The target was a type II toxin-antitoxin system HicB family antitoxin from a Patescibacteria bacterium.

Target sequence: MTNNLNLNLSVSIFKEGKYFIAYSSALDISTAGKTFEESKKRFNEVVQIFFEETSKKGKLEETLSNLGWQKIKQQWSPPTFISHIQEEIRVQVPA

Starting nanobody, numbered sequentially along the chain: QVQLQESGGGLVQAGDSLRLSCTTSGSSFSLFNMGWFRQAPGEEREFGASIRTDGRTNYADSVKGRFTISRDNAKNTVYLQMNSLKAEDTAVYYCAASLRASGFRAENALYWGQGTQVTVSS

Here is the predicted structure of the unmutated complex.
Amino acid sequence: MTNNLNLNLSVSIFKEGKYFIAYSSALDISTAGKTFEESKKRFNEVVQIFFEETSKKGKLEETLSNLGWQKIKQQWSPPTFISHIQEEIRVQVPA
Amino acid sequence: QVQLQESGGGLVQAGDSLRLSCTTSGSSFSLFNMGWFRQAPGEEREFGASIRTDGRTNYADSVKGRFTISRDNAKNTVYLQMNSLKAEDTAVYYCAASLRASGFRAENALYWGQGTQVTVSS
Repeated sequence: MTNNLNLNLSVSIFKEGKYFIAYSSALDISTAGKTFEESKKRFNEVVQIFFEETSKKGKLEETLSNLGWQKIKQQWSPPTFISHIQEEIRVQVPA
Repeated sequence: QVQLQESGGGLVQAGDSLRLSCTTSGSSFSLFNMGWFRQAPGEEREFGASIRTDGRTNYADSVKGRFTISRDNAKNTVYLQMNSLKAEDTAVYYCAASLRASGFRAENALYWGQGTQVTVSS
């Protein structure tokens, strides 16, 4: 028996060296692909594994709570995504 | 289902080298960050080394410079090359797999192997 969950997650994709990294702060999950499209595909795969395995281990609710998810009207909601911004920050670094 | 199987442990002398292998079942190996932990008798599992899906590595200070972690996605295998072994390295070594981005900790591992014993006599 399968439960279908349709999740809308914010995913950041950025480049580190030759790899495209897909990251979700809501799940604390990342993966890498050699192309943008591969990283998106692999990210969907790792999200599927995350939910399957944490559910099988009976750890899904504890894990989501520790990641800041909330159960509202008997459904889990991720932490609310507000914004992505880039800031210029000036720091003094000892020489 | 992913299953991890360690091999390569044994009894060696201080100063010797040993290479551990951990092979995964299934086709999802390349999606996981892989790591090695160790546990001495009466102690908690201790992080040793990890390797991300993009190949970046991290090491505990106690093994840095002596141990090298590597992975071969075509063979679904992660390796730990242990050089200049010390009596303090005596432990059961466990392979682990994780999807978590924020550091590789024992409580975040999704799968564990059964362990392989490494004994270093002086």

All structures and binding outcomes below were computed, with no experimental affinity measurements behind them.

## Round 1

With the nanobody changes Leu31 to Ile, Arg56 to Asn and Leu99 to Gly, predicted affinity fell below that of the starting design. No reliable pose emerged. The leucines, in CDR1 and CDR3, had both rested against target Val46, while Arg56 in CDR2 had formed a salt bridge with target Glu16. Losing the bridge or the bulk at 99 could each have mattered.

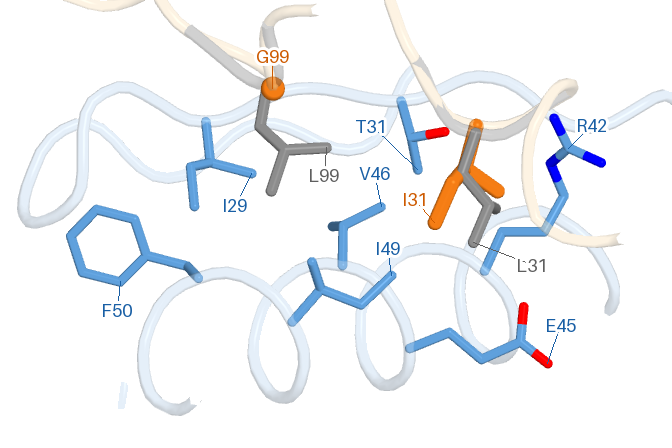
Leu31 to Ile and Leu99 to Gly laid onto the earlier pose near target Arg42, Val46 and Phe50, with old side chains gray, new ones orange and target residues blue. These views use one predicted model apiece and draw its polar contacts as dashes; a bond that most other predictions lack is treated as absent in the text.

## Round 2

If tested, a binder with Phe32 to Asp, Ala101 to Gly and Tyr111 to Glu was expected to trail the starting design. Its placement was uncertain. The original residues had touched target Ile49, Tyr23 and Ile29, and Glu53, respectively. The changes stripped away nonpolar surface and probably set one acid beside another at Glu53.

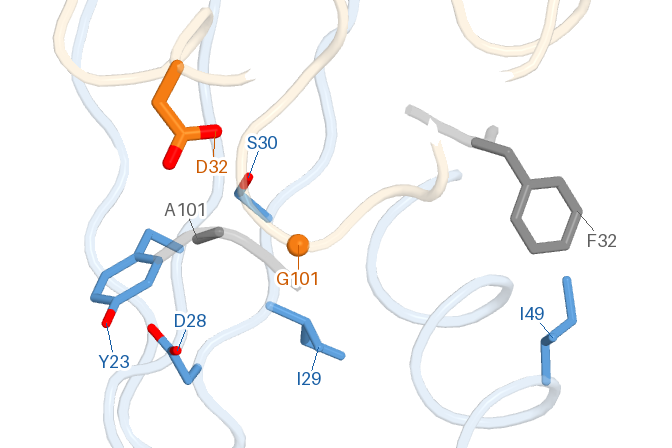
Ala101 to Gly and Phe32 to Asp, with target Tyr23, Ile29 and Ile49.

## Round 3

Ser102 to His and Leu110 to His, both in CDR3, lowered predicted binding. Ser102 had hydrogen-bonded to target Asp28, and Leu110 had lain against target Glu53. Without a dependable model of the complex, neither histidine could be singled out.

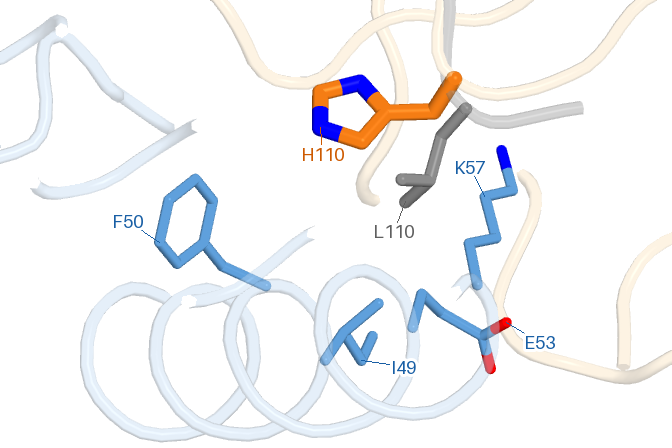
Leu110 to His, with target Ile49, Glu53 and Lys57.

## Round 4

For the binder carrying Ser102 to Arg, modelled association was about on par with the starting design, which was kept. Arginine preserved the backbone hydrogen bond to target Asp28, replaced serine's other bond with a salt bridge, and hydrogen-bonded to target Tyr23. The cost of ordering a long, flexible side chain may have offset these gains.

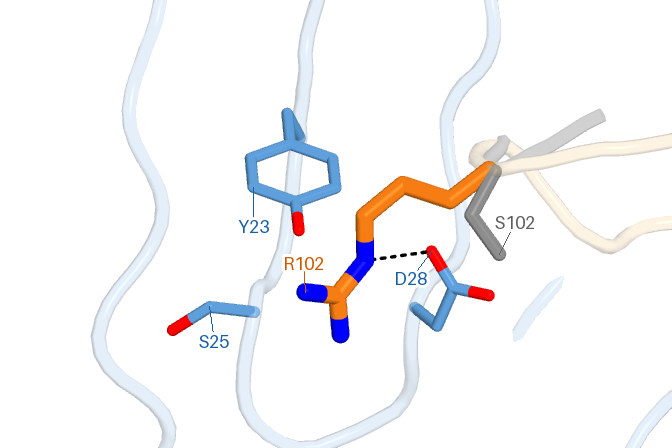
Ser102 to Arg, with target Tyr23 and Asp28.

## Round 5

Once Leu31 to Asn, Arg52 to Leu and Thr53 to His were introduced, the predicted interaction weakened. The binder could not be placed with confidence. Its CDR2 residues Arg52 and Thr53 had only grazed the target, so the polar replacement for Leu31, beside target Val46, was a plausible but unproven cause.

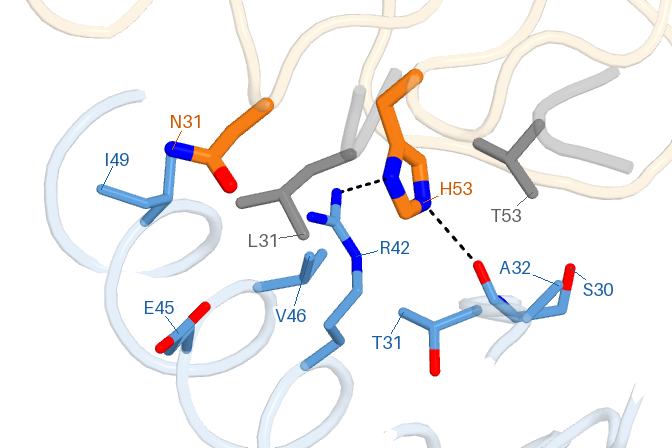
Leu31 to Asn and Thr53 to His, with target Thr31, Ala32, Arg42 and Val46.

## Round 6

With Leu31 to Glu alone, computed affinity diminished relative to the starting design, and no pose was trustworthy. Glutamate might have paired with target Arg42, but leucine had lain against both that residue and Val46. This patch of helix apparently suited a hydrocarbon side chain better than a charge.

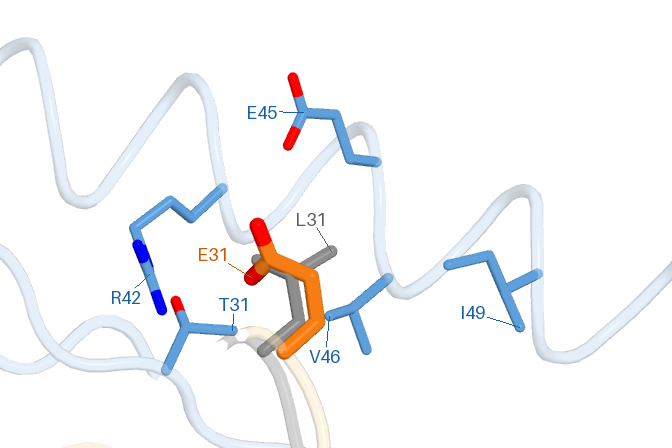
Leu31 to Glu, with target Arg42, Glu45 and Val46.

## Round 7

A binder combining Leu31 to Glu, Asp54 to Glu and Leu110 to Phe was also expected to fall behind. The pose again remained unresolved. Glu31 had been harmful by itself, so little could be learned about Phe110 or about Glu54, which preserved a negative charge at a position near target Glu16.

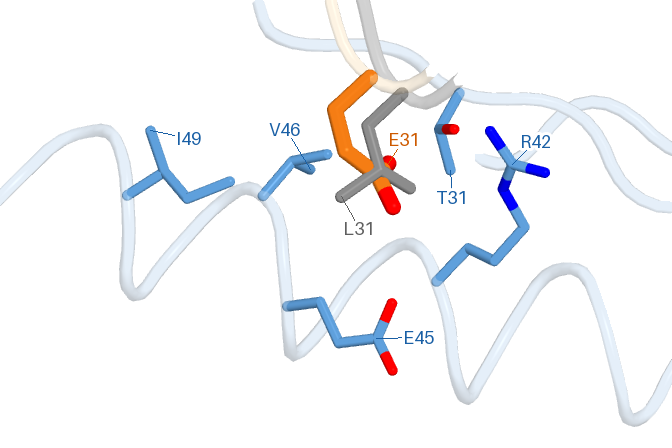
Leu31 to Glu, with target Arg42, Val46 and Ile49.

## Round 8

Ser30 to Ala and Leu99 to Val raised predicted binding, and both were carried forward. Binder Ala30 gave up serine's hydrogen bonds to target Arg42. Val99 still met target Val46 and Phe50 but traded Ile49 for Ile29, on a strand. New hydrogen bonds joined binder Thr53 to the backbone of target Ala32, and the backbone of binder Ala109 to target Lys57. The smaller residues may have let the loops settle more closely, although neither change was tested alone.

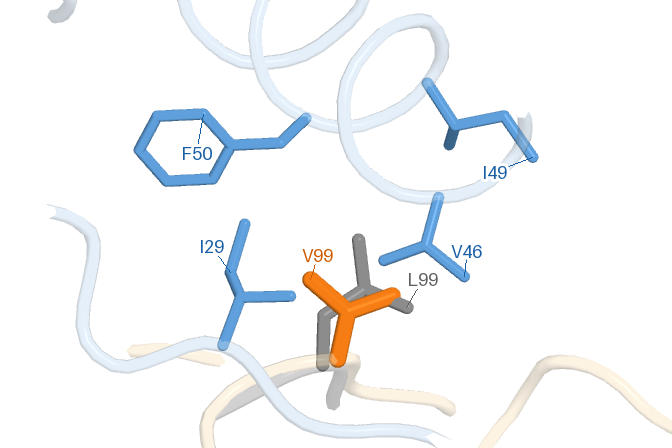
Leu99 to Val, with target Ile29, Val46, Ile49 and Phe50.

## Round 9

For the binder carrying Ala101 to Ile, predicted association was strongly disfavored relative to the best design so far. This CDR3 residue kept its backbone pairing with target Asp28 and its contact with Tyr23, but exchanged target Ile29 for target Ser30. A branched side chain was probably too bulky to sit well against this strand.

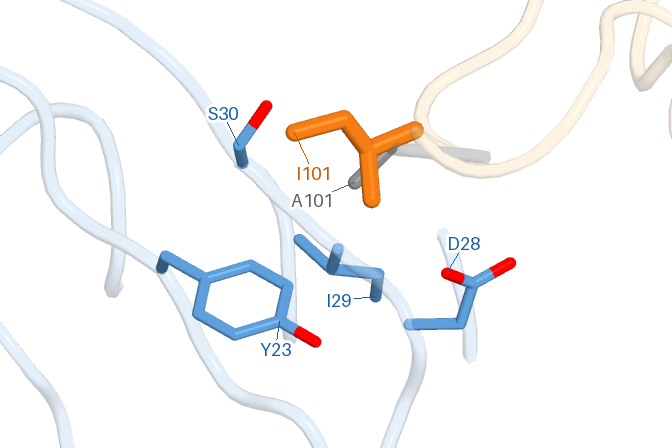
Ala101 to Ile, with target Tyr23, Asp28, Ile29 and Ser30.

## Round 10

Once Gly55 to Glu was introduced in CDR2, the modelled interaction strengthened, and the change was retained. Glycine had made no lasting contact, whereas glutamate hydrogen-bonded to target Tyr19. A carboxylate is a good acceptor for a tyrosine hydroxyl, which likely explained the gain.

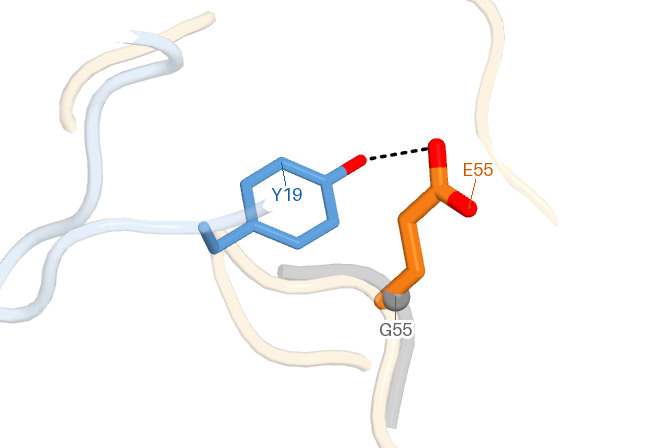
Gly55 to Glu, with target Tyr19.

## Round 11

With Arg56 to Asn and Tyr111 to Asp, predicted affinity dropped below the best design so far. Asn56 lost the salt bridge to target Glu16. Asp111, in CDR3, formed one with target Lys57 but surrendered tyrosine's hydrogen bond and close contact with target Glu53. The new ion pair apparently did not repay these losses.

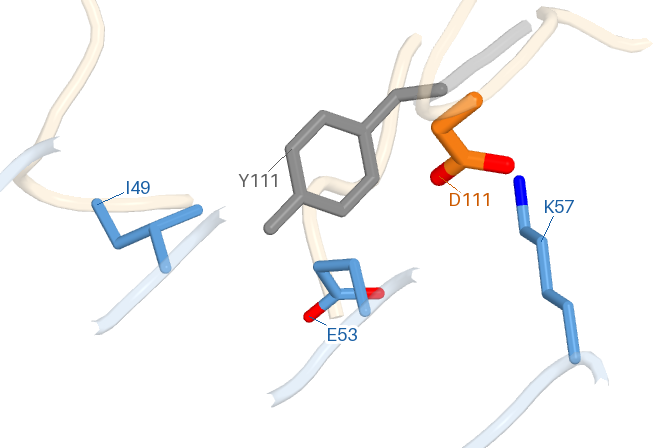
Tyr111 to Asp, with target Glu53 and Lys57.

## Round 12

If tested, a binder with Leu31 to Ile, Ser102 to Asn and Ala109 to Trp was expected to rank far behind the best design so far. Ile31 no longer reached target Glu45, Asn102 kept only the backbone bond to target Asp28, and Trp109 merely brushed target Lys57. Binder Ala101 also lost touch with target Ile29. These losses may have accumulated, with the large tryptophan offering nothing in return.

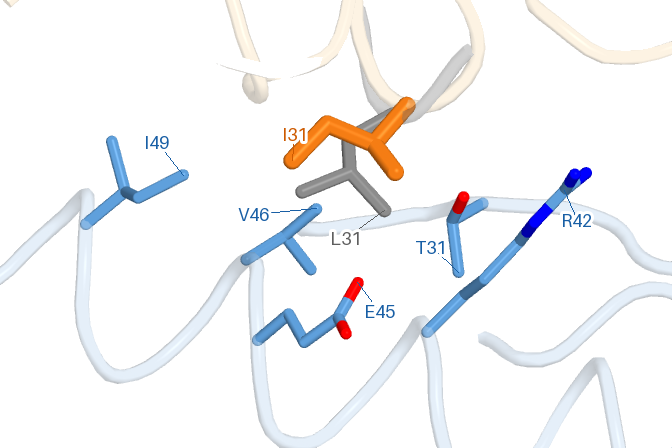
Leu31 to Ile, with target Arg42, Glu45 and Val46.

## Round 13

Phe29 to Leu and Asn33 to Asp in CDR1, together with Phe104 to Met in CDR3, left predicted binding essentially unchanged and were not adopted. None of these positions held a steady contact with the target before or after, consistent with the neutral result.

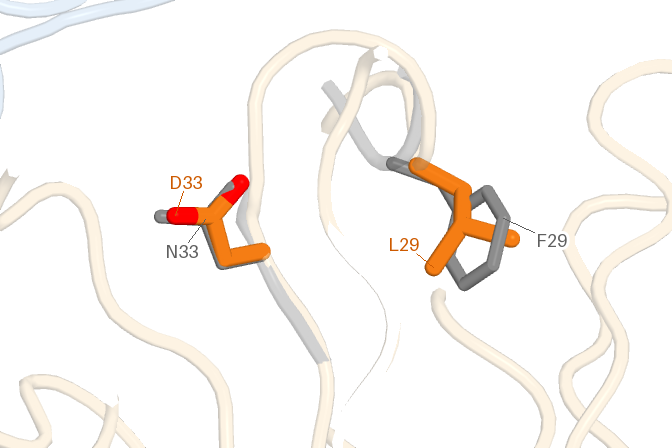
Phe29 to Leu and Asn33 to Asp, with no target residue near enough to draw.

## Round 14

For the binder carrying Asn33 to Asp, Asp54 to Gly and Phe104 to Met, computed association was favored over the best design so far, and all three were kept. Asp33 and Met104 again made no steady contact. Gly54 gave up close contact with target Tyr19 and Ile21 but removed a negative charge near target Glu16. The backbones of binder Leu31 and Ala101 gained hydrogen bonds to target Thr31 and Asp28, respectively. Since the other two changes had appeared in the neutral preceding round, relief of repulsion at 54 was the likeliest explanation.

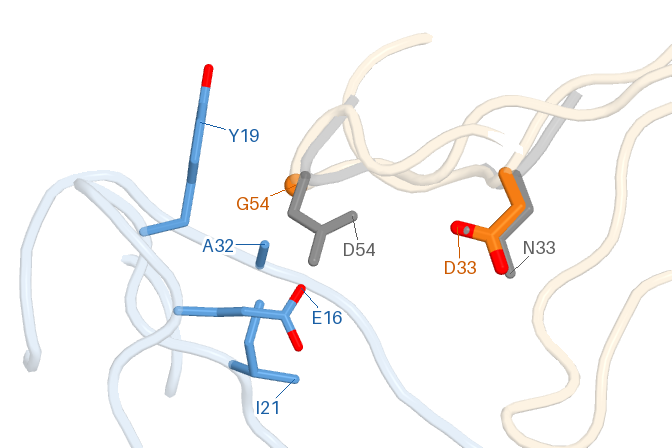
Asp54 to Gly and Asn33 to Asp, with target Glu16, Tyr19 and Ile21.

## Round 15

Once Leu110 to Lys and Tyr111 to Asn were introduced, the predicted interaction weakened sharply. Lys110 kept the backbone bond to target Lys57, though it brought a like charge nearby, and Asn111 lost tyrosine's hold on target Glu53. Binder Val99 also parted from target Phe50, and Ala109 lost its bond to Lys57, suggesting a wider loosening of CDR3.

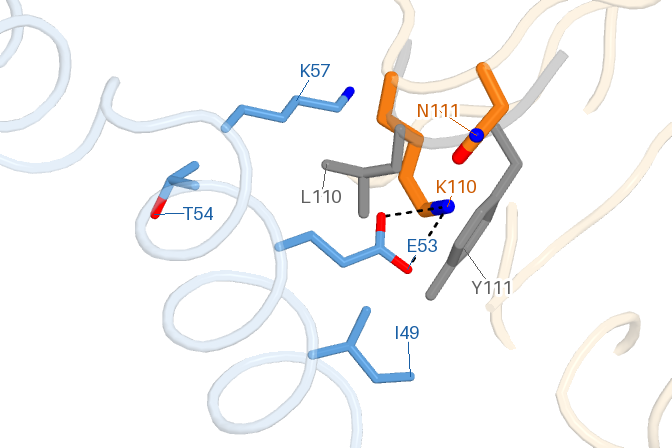
Leu110 to Lys and Tyr111 to Asn, with target Glu53 and Lys57.

## Round 16

With Thr53 to Leu and Arg56 to Asn, modelled affinity diminished against the best design so far. Leu53 leaned on target Thr31 and Ala32 but lacked the hydroxyl to bond with the latter's backbone, and Asn56 lost the bridge to target Glu16. Binder Tyr111 gained target Ile49 while Val99 lost Phe50. The added nonpolar contact seemingly could not replace the polar anchors.

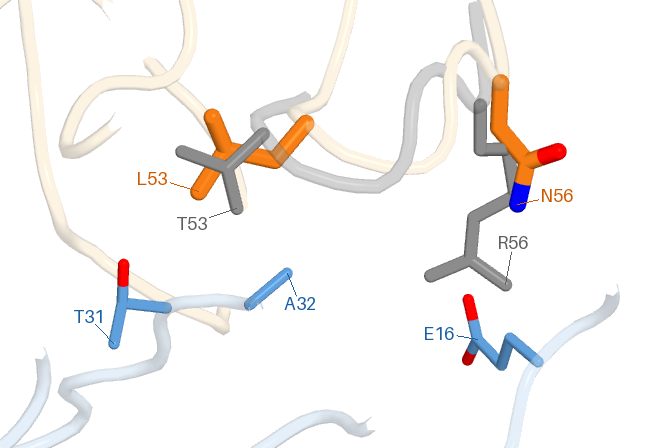
Thr53 to Leu and Arg56 to Asn, with target Glu16, Thr31 and Ala32.

## Round 17

A binder with Val99 to Leu, Arg100 to Thr and Ala109 to Leu was expected to trail the best design so far. Leu99 kept valine's contacts and added target Ile49. However, Thr100 lost the salt bridge to target Asp28, binder Ala101 lost part of its hold on that residue, and Leu109 no longer bonded to target Lys57. These losses seemed more telling than the change at 99.

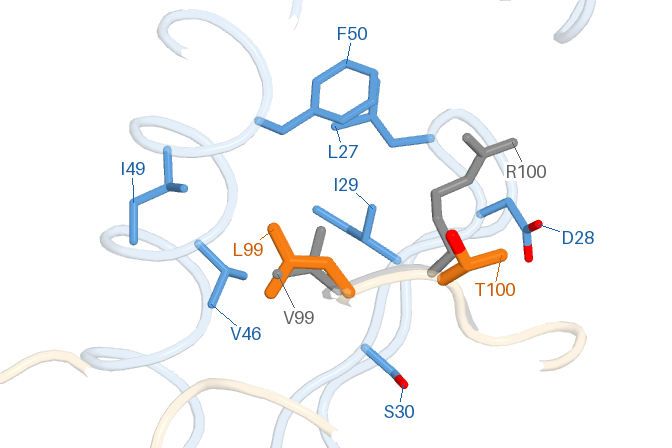
Val99 to Leu and Arg100 to Thr, with target Asp28, Ile29, Ile49 and Phe50.

## Round 18

Leu110 to Ala alone greatly reduced predicted binding. The backbone bond to target Lys57 survived, yet binder Val99 lost contact with target Ile29 and Phe50. Leucine therefore appeared to act indirectly, perhaps by bracing CDR3 so that Val99 stayed seated.

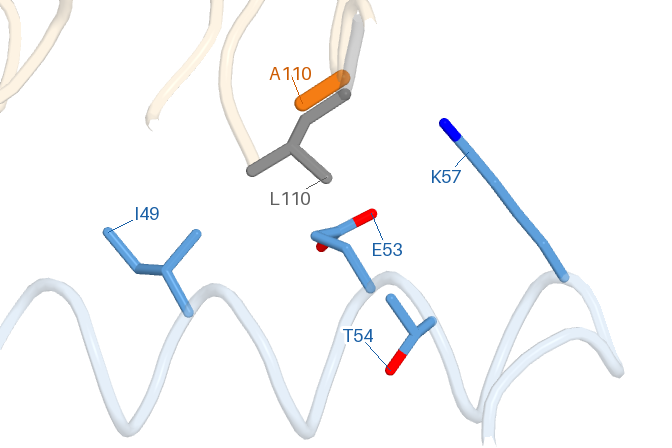
Leu110 to Ala, with target Ile49, Glu53 and Lys57.

## The final design

The best design came from round 14 and carried Ser30 to Ala, Asn33 to Asp, Asp54 to Gly, Gly55 to Glu, Leu99 to Val and Phe104 to Met. Its interface was modelled with confidence, and it was predicted to bind far better than the starting nanobody.

Final sequence: QVQLQESGGGLVQAGDSLRLSCTTSGSSFALFDMGWFRQAPGEEREFGASIRTGERTNYADSVKGRFTISRDNAKNTVYLQMNSLKAEDTAVYYCAASVRASGMRAENALYWGQGTQVTVSS

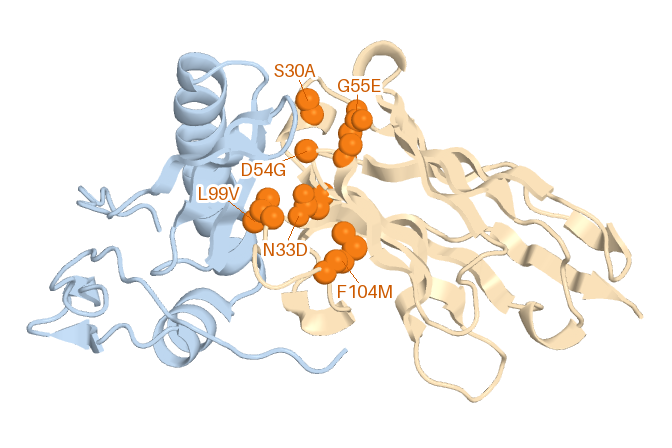
The whole final complex, with the target pale blue, the binder pale orange and side chains that differ from the start as orange spheres.

The predictions favored hydrophobic cover for the target's Val46, Ile49 and Phe50, supplied by binder Leu31, Phe32 and Val99, with Leu110 apparently supporting CDR3. Binder Val99 and a small Ala101 paired backbone to backbone with the strand bearing target Asp28 and Ser30. That aspartate also engaged binder Arg100 and Ser102, the latter replaceable by arginine.

Around this core, the models favored specific polar partners: binder Thr53 for the backbone of target Ala32, Glu55 for target Tyr19, Arg56 for target Glu16, Tyr111 for target Glu53, and the backbone at 109 and 110 for target Lys57. Single changes argued against an acid at binder position 31, bulk at 101 and truncation at 110. Combined changes argued, less directly, against an acid at 54 and against giving up either arginine salt bridge or Tyr111.